# Substitutions in a minibinder for an EF-hand protein

Our target is an EF-hand domain-containing protein from Arthropoda.

Target sequence: MAYSWDNRVAFVVRYLYDIDNNGYLDAHDFVCLALRTCVLEGKGDCSAGRLQKYQHVMLSLWEEIAQLADFDKDGMITVDEFKQAVKNSCVGRRYEEFPQAMKAFIETNFRMIDINADGVIAIEEYRYDCVQRMVLEDIKEIDEAYYSLLNDDDRRKGGLTLSRYQELFAQFLGDESEDVQAKHLFGPLEA

Starting binder: NEEIRRFMDLLLERLRAIQRKIDRLRERLKDPSISPEEREILELKIKILKDIRRRILIFLIRLRDLLAAMGDPYPPFNEKDFTN

Here is the predicted structure of the unmutated complex.
């Protein structure tokens, strides 16, 4: 099922990888993620200071996940171990209760998507985020997914604010129901 | 159709910006004084940018074909500008 909790968490694992999925996460994947984030937010201009900031965020996230999930301490985490860590730390919790490194990651991801830095993710930024991340066929499917995320207040504000993005991300990881509003947070998922 | 054209304008602008960044990084790779560690980082940046460029280009071409099929063709652009 494309929007099951298991598939949503597996998608986050795929989102963290830069290259072919080998079934494991390690610290190198998070270094690559930091570099990817820096390149995308800086529009190609990735200063040493900015890279250092993103490395701190992503490696802190790695350490947090590894503490929760890496039972054999070999520096590698399976998809199933990652799912268990998310279940233990995120399921049934509000955003404010999420682990600190996860919160920093979520905020960093919002800033990467909000390219105009106007404080909201509008439909153009959502479309761009989907298109850069996956091969898609139909802009109508992307737009329908975007509008499914919005409540009336979001529509009045012209998109998703940071606080709404944080709320939806917390729902994406923390609500085990398949029928969640946040299910399209990263676009139409593959079945 | 007008929203599709505006989004295509955005995608094309982003492709051009990405290509300029790739070109700049390639020029930095010609500097013999960069460290092996710095070289590895630059090569990884280029790889990331090329992957993003490819995905955007594929979707841009699909939108171009969609507008052409609707009788409202988008102004021509050179796909080869974004394939190296």
């Amino acid at each position: 099922m494309a929007y099951s909790w298991d598939n949503r968490v597996a998608f986050v694992v795929r989102y963290l990888y830069d290259i072919d999925n080998n079934g494991y996460l390690d610290a190198h994947d998070f270094v690559c993620l930091a570099l990817r984030t820096c390149v995308l937010e800086g529009k190609g201009d990735c200063s040493a200071g900015r890279l250092q900031k993103y490395q701190h965020v992503m490696l802190s996230l790695w350490e947090e996940i590894a503490q929760l999930a890496d039972f054999d301490k070999d520096g590698m985490i399976t998809v199933d171990e990652f799912k268990q860590a998310v279940k233990n730390s995120c399921v049934g919790r509000r955003y404010e209760e999420f682990p600190q490194a996860m919160k920093a990651f979520i905020e960093t991801n919002f800033r990467m998507i909000d390219i105009n830095a106007d404080g909201v993710i509008a439909i153009e930024e959502y479309r761009y985020d989907c298109v850069q991340r996956m091969v898609l066929e139909d802009i109508k499917e992307i737009d329908e997914a975007y509008y499914s995320l919005l409540n009336d207040d979001d529509r009045r504000k012209g998109g998703l604010t940071l606080s709404r993005y944080q709320e939806l991300f917390a729902q994406f990881l923390g609500d085990e129901s398949e029928d969640v509003q946040a299910k399209h947070l990263f676009g139409p998922l593959e079945a | 159709n007008e929203e599709i054209r505006r989004f295509m304008d955005l995608l094309l602008e982003r492709l051009r910006a990405i290509q300029r960044k790739i070109d700049r990084l390639r020029e930095r790779l010609k500097d013999p004084s960069i460290s092996p560690e710095e070289r590895e980082i630059l090569e990884l940046k280029i790889k990331i940018l090329k992957d993003i460029r490819r995905r955007i280009l594929i979707f841009l071409i699909r939108l171009r074909d969609l507008l052409a099929a609707m009788g409202d063709p988008y102004p021509p652009f050179n796909e080869k500008d974004f394939t190296n």

Nothing here is measured at the bench: structures and outcomes alike are computer predictions.

## Round 1: L44G

We begin with L44G, which is expected to reduce affinity. Leu44, in the binder's second helix, rests against target Leu35, but with glycine the binder cannot be placed reliably. Losing the side chain may cost both hydrophobic contact and helix stability.

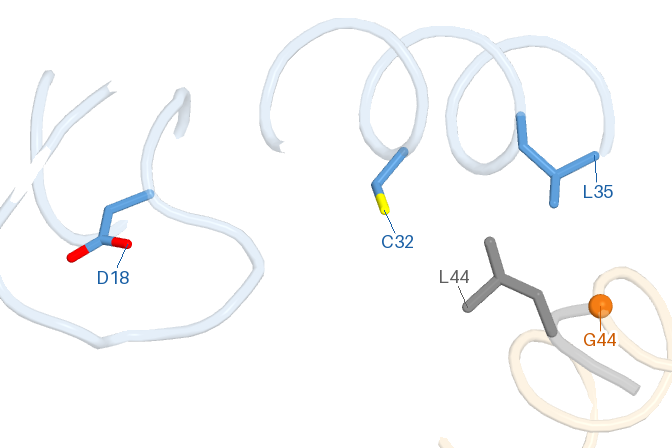
L44G, with the old side chain in gray, the new residue in orange, and target Asp18, Cys32 and Leu35 in blue. Here and below, any dashes link polar atoms that lie close in one sampled model; the text counts only contacts that most of the models share.

## Round 2: E3Q+D51S

With E3Q+D51S, computed binding is about unchanged, so the starting design remains the current lead. In helix 1, Gln3 trades a salt bridge to target Arg127 for a hydrogen bond and removes a negative charge near target Asp143, effects that may cancel. In helix 2, position 51 stops grazing target Arg36, and Lys45 lets go of target Cys46.

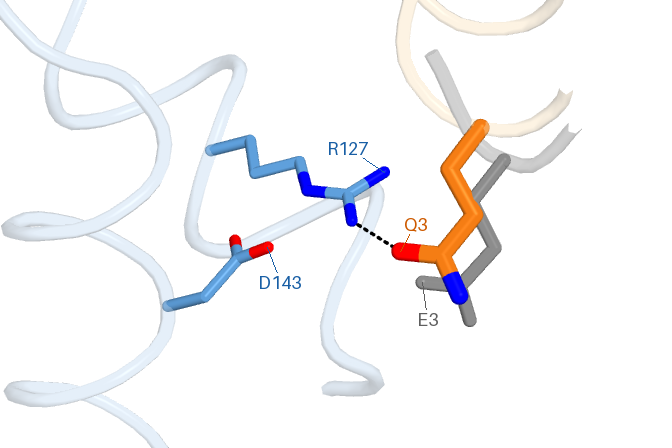
E3Q beside target Arg127 and Asp143.

## Round 3: L49Y+I52D

L49Y+I52D is expected to be a weaker binder. Leu49 and Ile52 meet target Val39 and Leu40 respectively, while the variant's placement is uncertain. A carboxylate probably suits that greasy surface poorly, though the bulky tyrosine could also matter.

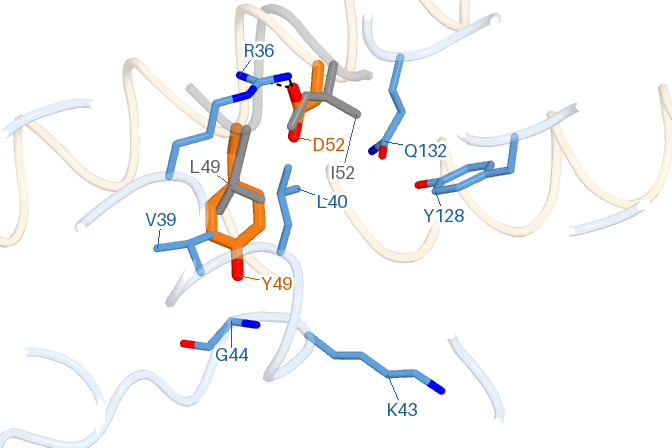
L49Y+I52D near target Arg36, Val39 and Leu40.

## Round 4: R62V

Next comes R62V, and computed binding goes down. Arg62, late in helix 2, hydrogen-bonds to the backbone of target Leu136 and lies against Glu137. Valine's short side chain cannot donate that bond, perhaps explaining why no dependable complex emerges.

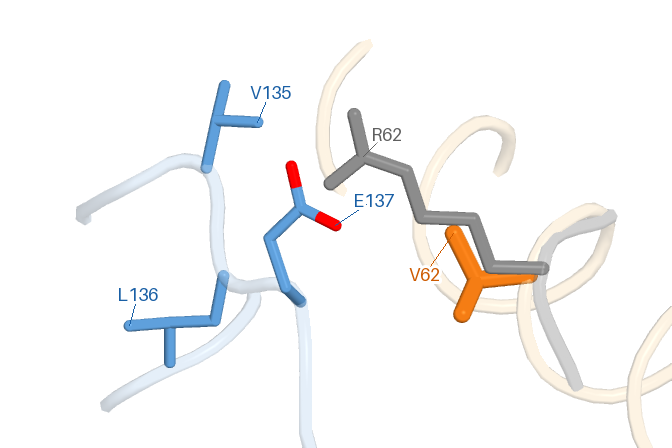
R62V laid onto the earlier pose, with target Val135, Leu136 and Glu137.

## Round 5: F59V

F59V is expected to reduce affinity. The binder's Phe59 nestles among target Val131, Leu136, Glu137, Ile139 and Ile142. Valine is presumably too small to span this mostly hydrophobic patch, and the variant finds no convincing position.

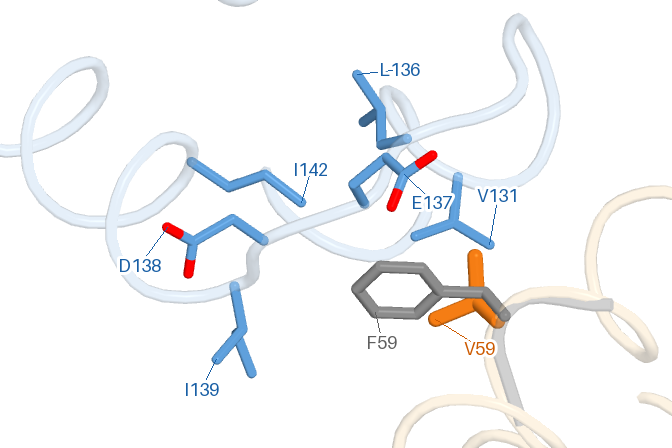
F59V laid onto the earlier pose, with target Val131, Leu136, Ile139 and Ile142.

## Round 6: I56V

I56V is expected to enhance affinity, and it becomes the current lead. Ile56 in helix 2 touches target Tyr128 and Gln132. Valine keeps only Gln132, while the binder's Leu11 now reaches Tyr128. Trimming a methyl group may let helix 1 settle closer.

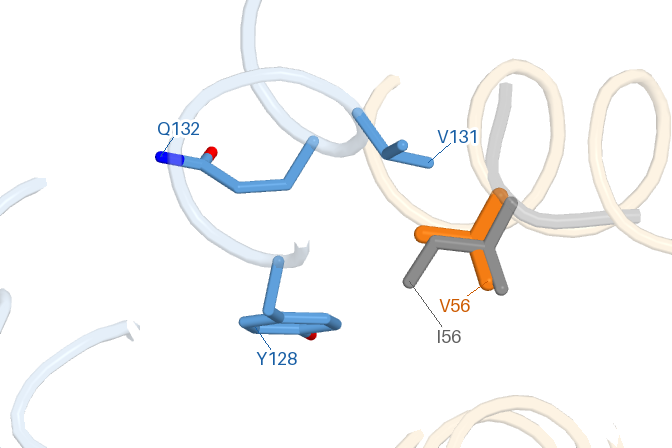
I56V with target Tyr128, Val131 and Gln132.

## Round 7: L10F+K21M

Add L10F+K21M, and computed binding goes up, so both carry forward. In helix 1, Leu10 merely grazes target Glu124, whereas Phe10 meets target Tyr128. Met21 keeps lysine's contact with target Gly44 and adds Val39, and the binder's Phe7 gains target Glu124. Both substitutions plausibly improve nonpolar contact, but we cannot divide the credit.

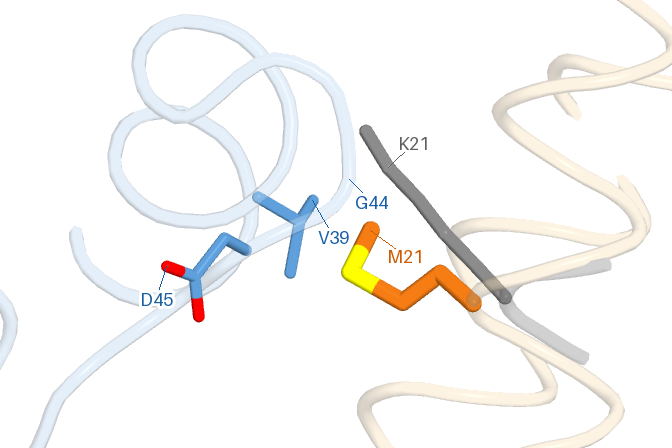
K21M with target Val39, Gly44 and Asp45.

## Round 8: F7S+F10W

F7S+F10W is expected to be a weaker binder than the current lead. Trp10 spreads across target Ile115, Glu124, Glu125 and Tyr128, but Ser7 gives up target Glu124 and Ile139, keeping only Arg127. Other contacts come and go farther along the interface. Losing the Phe7 ring may outweigh anything tryptophan adds, though neither substitution is tested alone.

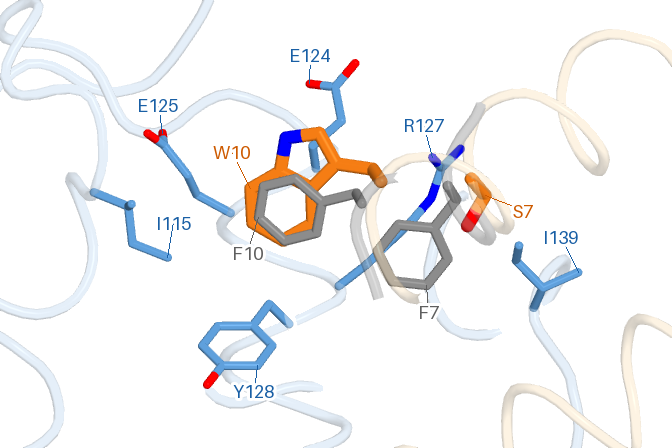
F7S+F10W among target Ile115, Glu124, Arg127, Tyr128 and Ile139.

## Round 9: F7L+I52S

With F7L+I52S, computed binding goes down sharply. In the current lead, Phe7 touches target Glu124, Arg127 and Ile139, and Ile52 touches target Arg36 and Leu40. The variant has no trustworthy placement, possibly because both helices lose nonpolar surface at once.

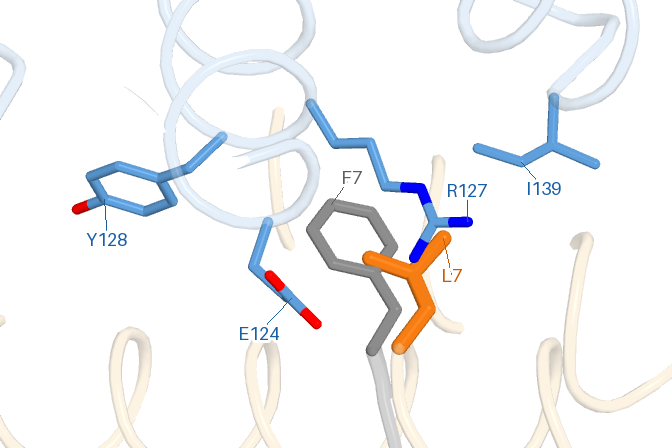
F7L with target Glu124, Arg127, Tyr128 and Ile139.

## Round 10: L25F+L49I

L25F+L49I is expected to be a stronger binder and takes over as the current lead. Leu25 in helix 1 makes no lasting target contact, but phenylalanine reaches target Val39. Ile49 touches that same valine, as leucine does. Fuller burial of Val39 is a reasonable explanation for the pair.

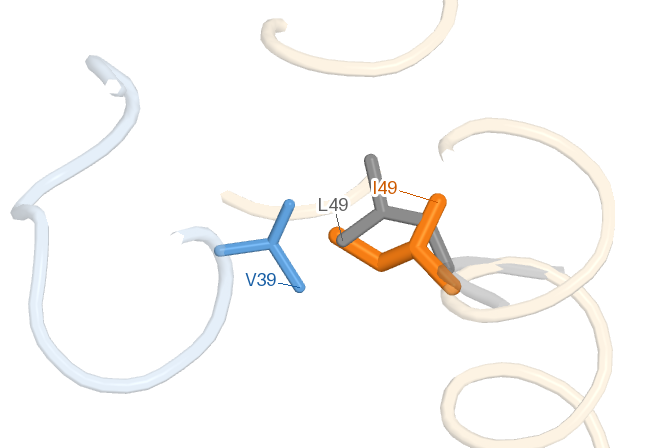
L49I beside target Val39.

## Round 11: M21R+I52K

M21R+I52K is expected to reduce affinity greatly. Met21 covers target Val39 and Gly44, and Ile52 covers target Leu40. With both charged, the binder's position becomes unclear. Burying charges here is probably costly, particularly near the target's positive Arg36.

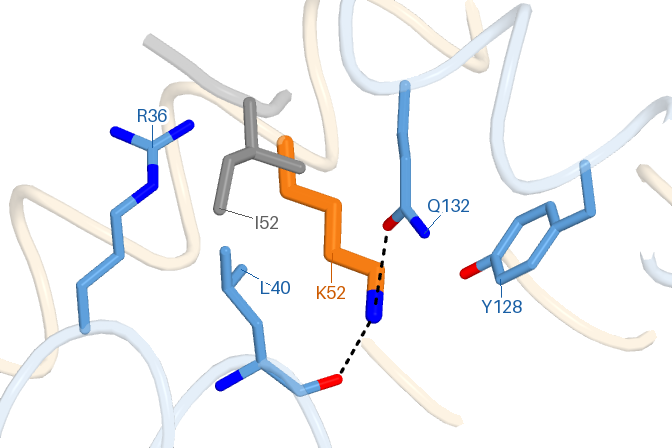
I52K with target Arg36, Leu40, Tyr128 and Gln132.

## Round 12: F59V

F59V returns, now on the current lead, and computed binding goes down steeply. Valine holds only target Val131, losing Leu136, Glu137, Ile139 and Ile142, which supports the idea that this patch needs bulk. Among other shifts, the binder's Arg62 swaps its hydrogen bond to the target's Leu136 backbone for a salt bridge with Glu137.

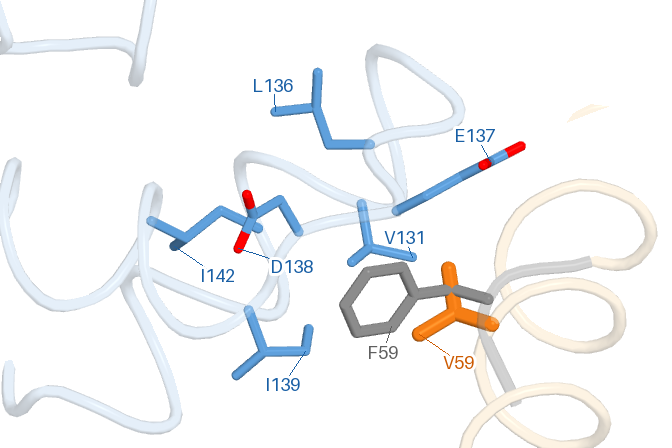
F59V among target Val131, Leu136, Glu137, Ile139 and Ile142.

## Round 13: K45M+I49L

K45M+I49L leaves predicted affinity much the same, and neither substitution is kept. Met45 in helix 2 retains lysine's contacts with target Leu35 and Val39 and adds Cys46, while Leu49 stays against Val39. An extra contact, then, need not mean a better design.

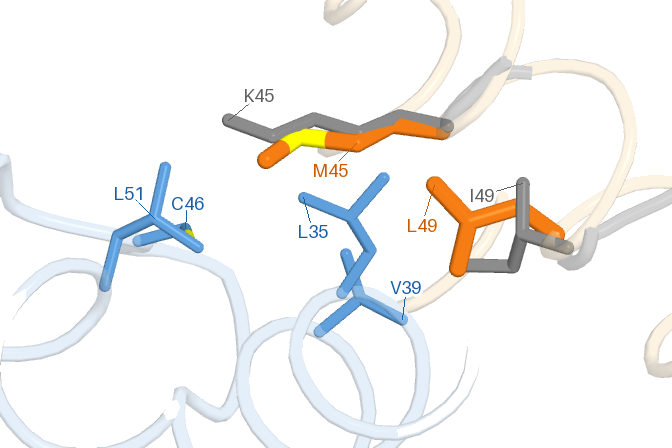
K45M+I49L with target Leu35, Val39, Cys46 and Leu51.

## Round 14: A17I

A17I is expected to enhance affinity, and it joins the current lead. Ala17 in helix 1 has no consistent target contact, and isoleucine only brushes target Lys43 and Gly44. The benefit may be indirect, since the binder's Arg14, a helical turn away, gains a hydrogen bond to the backbone of target Leu40.

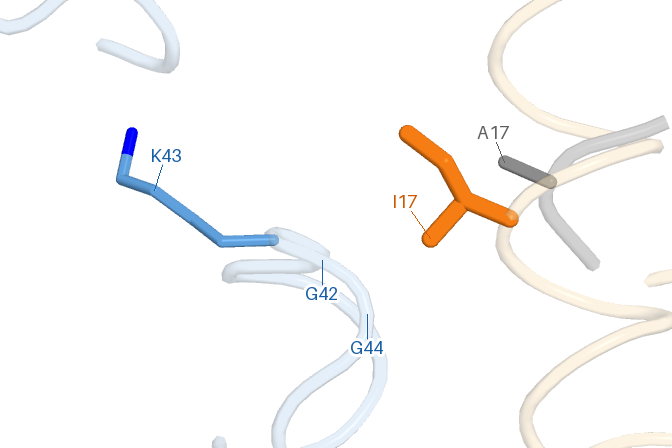
A17I beside target Gly42, Lys43 and Gly44.

## Round 15: R54K+L63F

R54K+L63F is expected to be a much weaker binder. In helix 2, position 54 loses a faint contact with target Val135, while position 63 keeps target Ile139. That explains little, but helix 1 changes too. Phe7 gains target Val131 and Ile139, while Phe10, Leu11 and Arg14 lose their links to target Ile115, Tyr128 and Leu40 respectively. The pair may nudge that helix out of position.

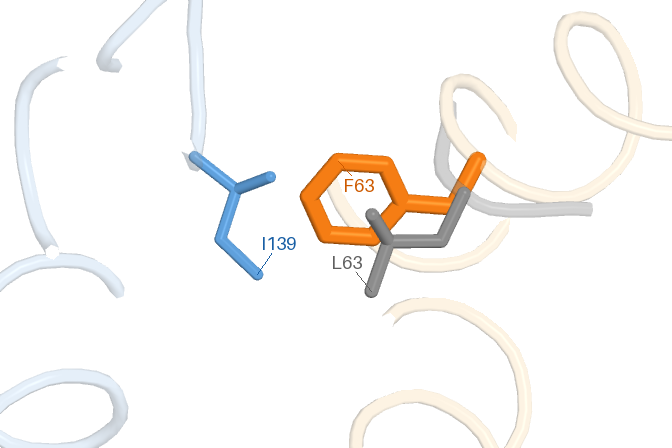
L63F beside target Ile139.

## Round 16: F10R

With F10R, computed binding goes down by a wide margin. Phe10 lies against target Ile115 and Tyr128, whereas arginine touches only target Glu124. The binder also loses Arg14's bond to target Leu40 and Val56's contact with target Tyr128. This site appears to prefer a hydrophobic ring to a charge, despite the nearby acid.

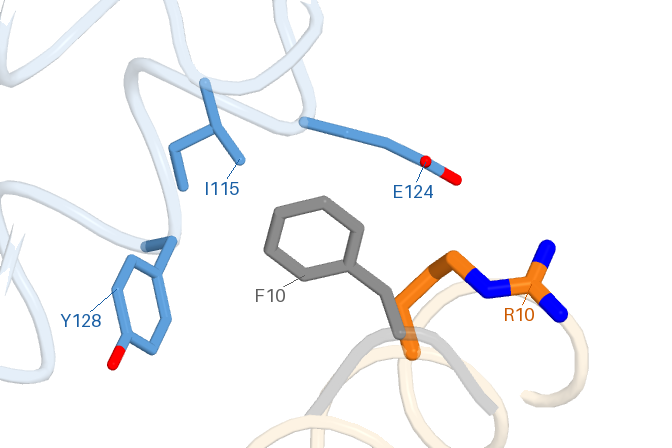
F10R with target Ile115, Glu124 and Tyr128.

## Round 17: F7Y

F7Y is expected to reduce affinity substantially. Tyrosine keeps phenylalanine's contacts with target Glu124 and Arg127, and even hydrogen-bonds to the target backbone at Glu124 and Tyr128. However, the binder's Phe10 loses target Ile115, and Arg14 loses its bond to target Leu40. Accommodating the hydroxyl may cost more than its bonds repay.

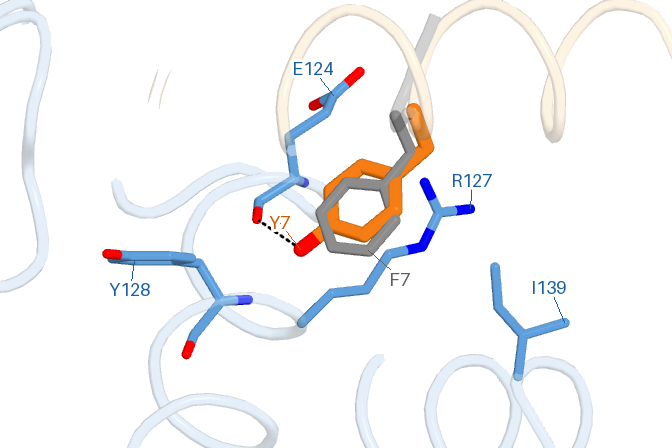
F7Y with target Glu124, Arg127, Tyr128 and Ile139.

## What this target wants from a binder

The best design comes from round 14. It carries L10F+A17I+K21M+L25F+L49I+I56V and is expected to be a far stronger binder than the start.

Final binder: NEEIRRFMDFLLERLRIIQRMIDRFRERLKDPSISPEEREILELKIKIIKDIRRRVLIFLIRLRDLLAAMGDPYPPFNEKDFTN

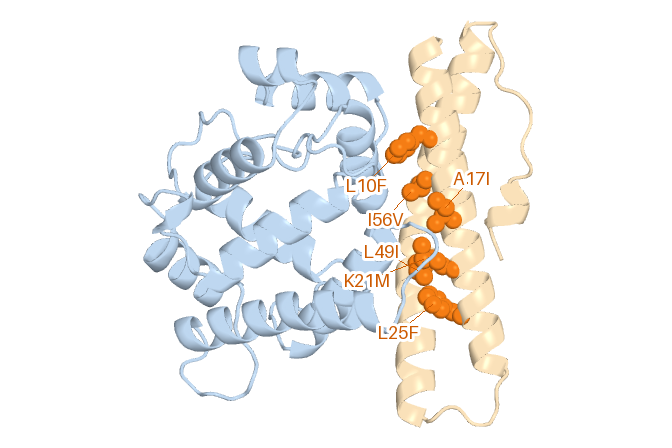
The final complex, with the target pale blue, the binder pale orange and side chains that differ from the start as orange spheres.

The predictions favor two helices presenting a closely fitted, mostly hydrophobic face. Phenylalanine suits position 59 against target Val131, Leu136, Ile139 and Ile142, position 10 against target Ile115 and Tyr128, and position 7 against target Glu124 and Arg127. At position 56, the smaller valine does better than isoleucine.

Along target Leu35, Val39 and Leu40, the favored binder residues are nonpolar: Met21, Leu44, Ile49 and Ile52, although only position 44 is tested alone. Phe25 arrives in a favorable pair but is not among the final contacts. At the edges, the predictions favor Ile17, possibly through Arg14, and Arg62, with both arginines hydrogen-bonding to the target backbone.

They argue against shrinking positions 44, 59 or 62, placing charges at 10 or probably 52, adding a hydroxyl at 7, and combining Lys54 with Phe63. A new contact seems to help only when the rest of the interface can accommodate it.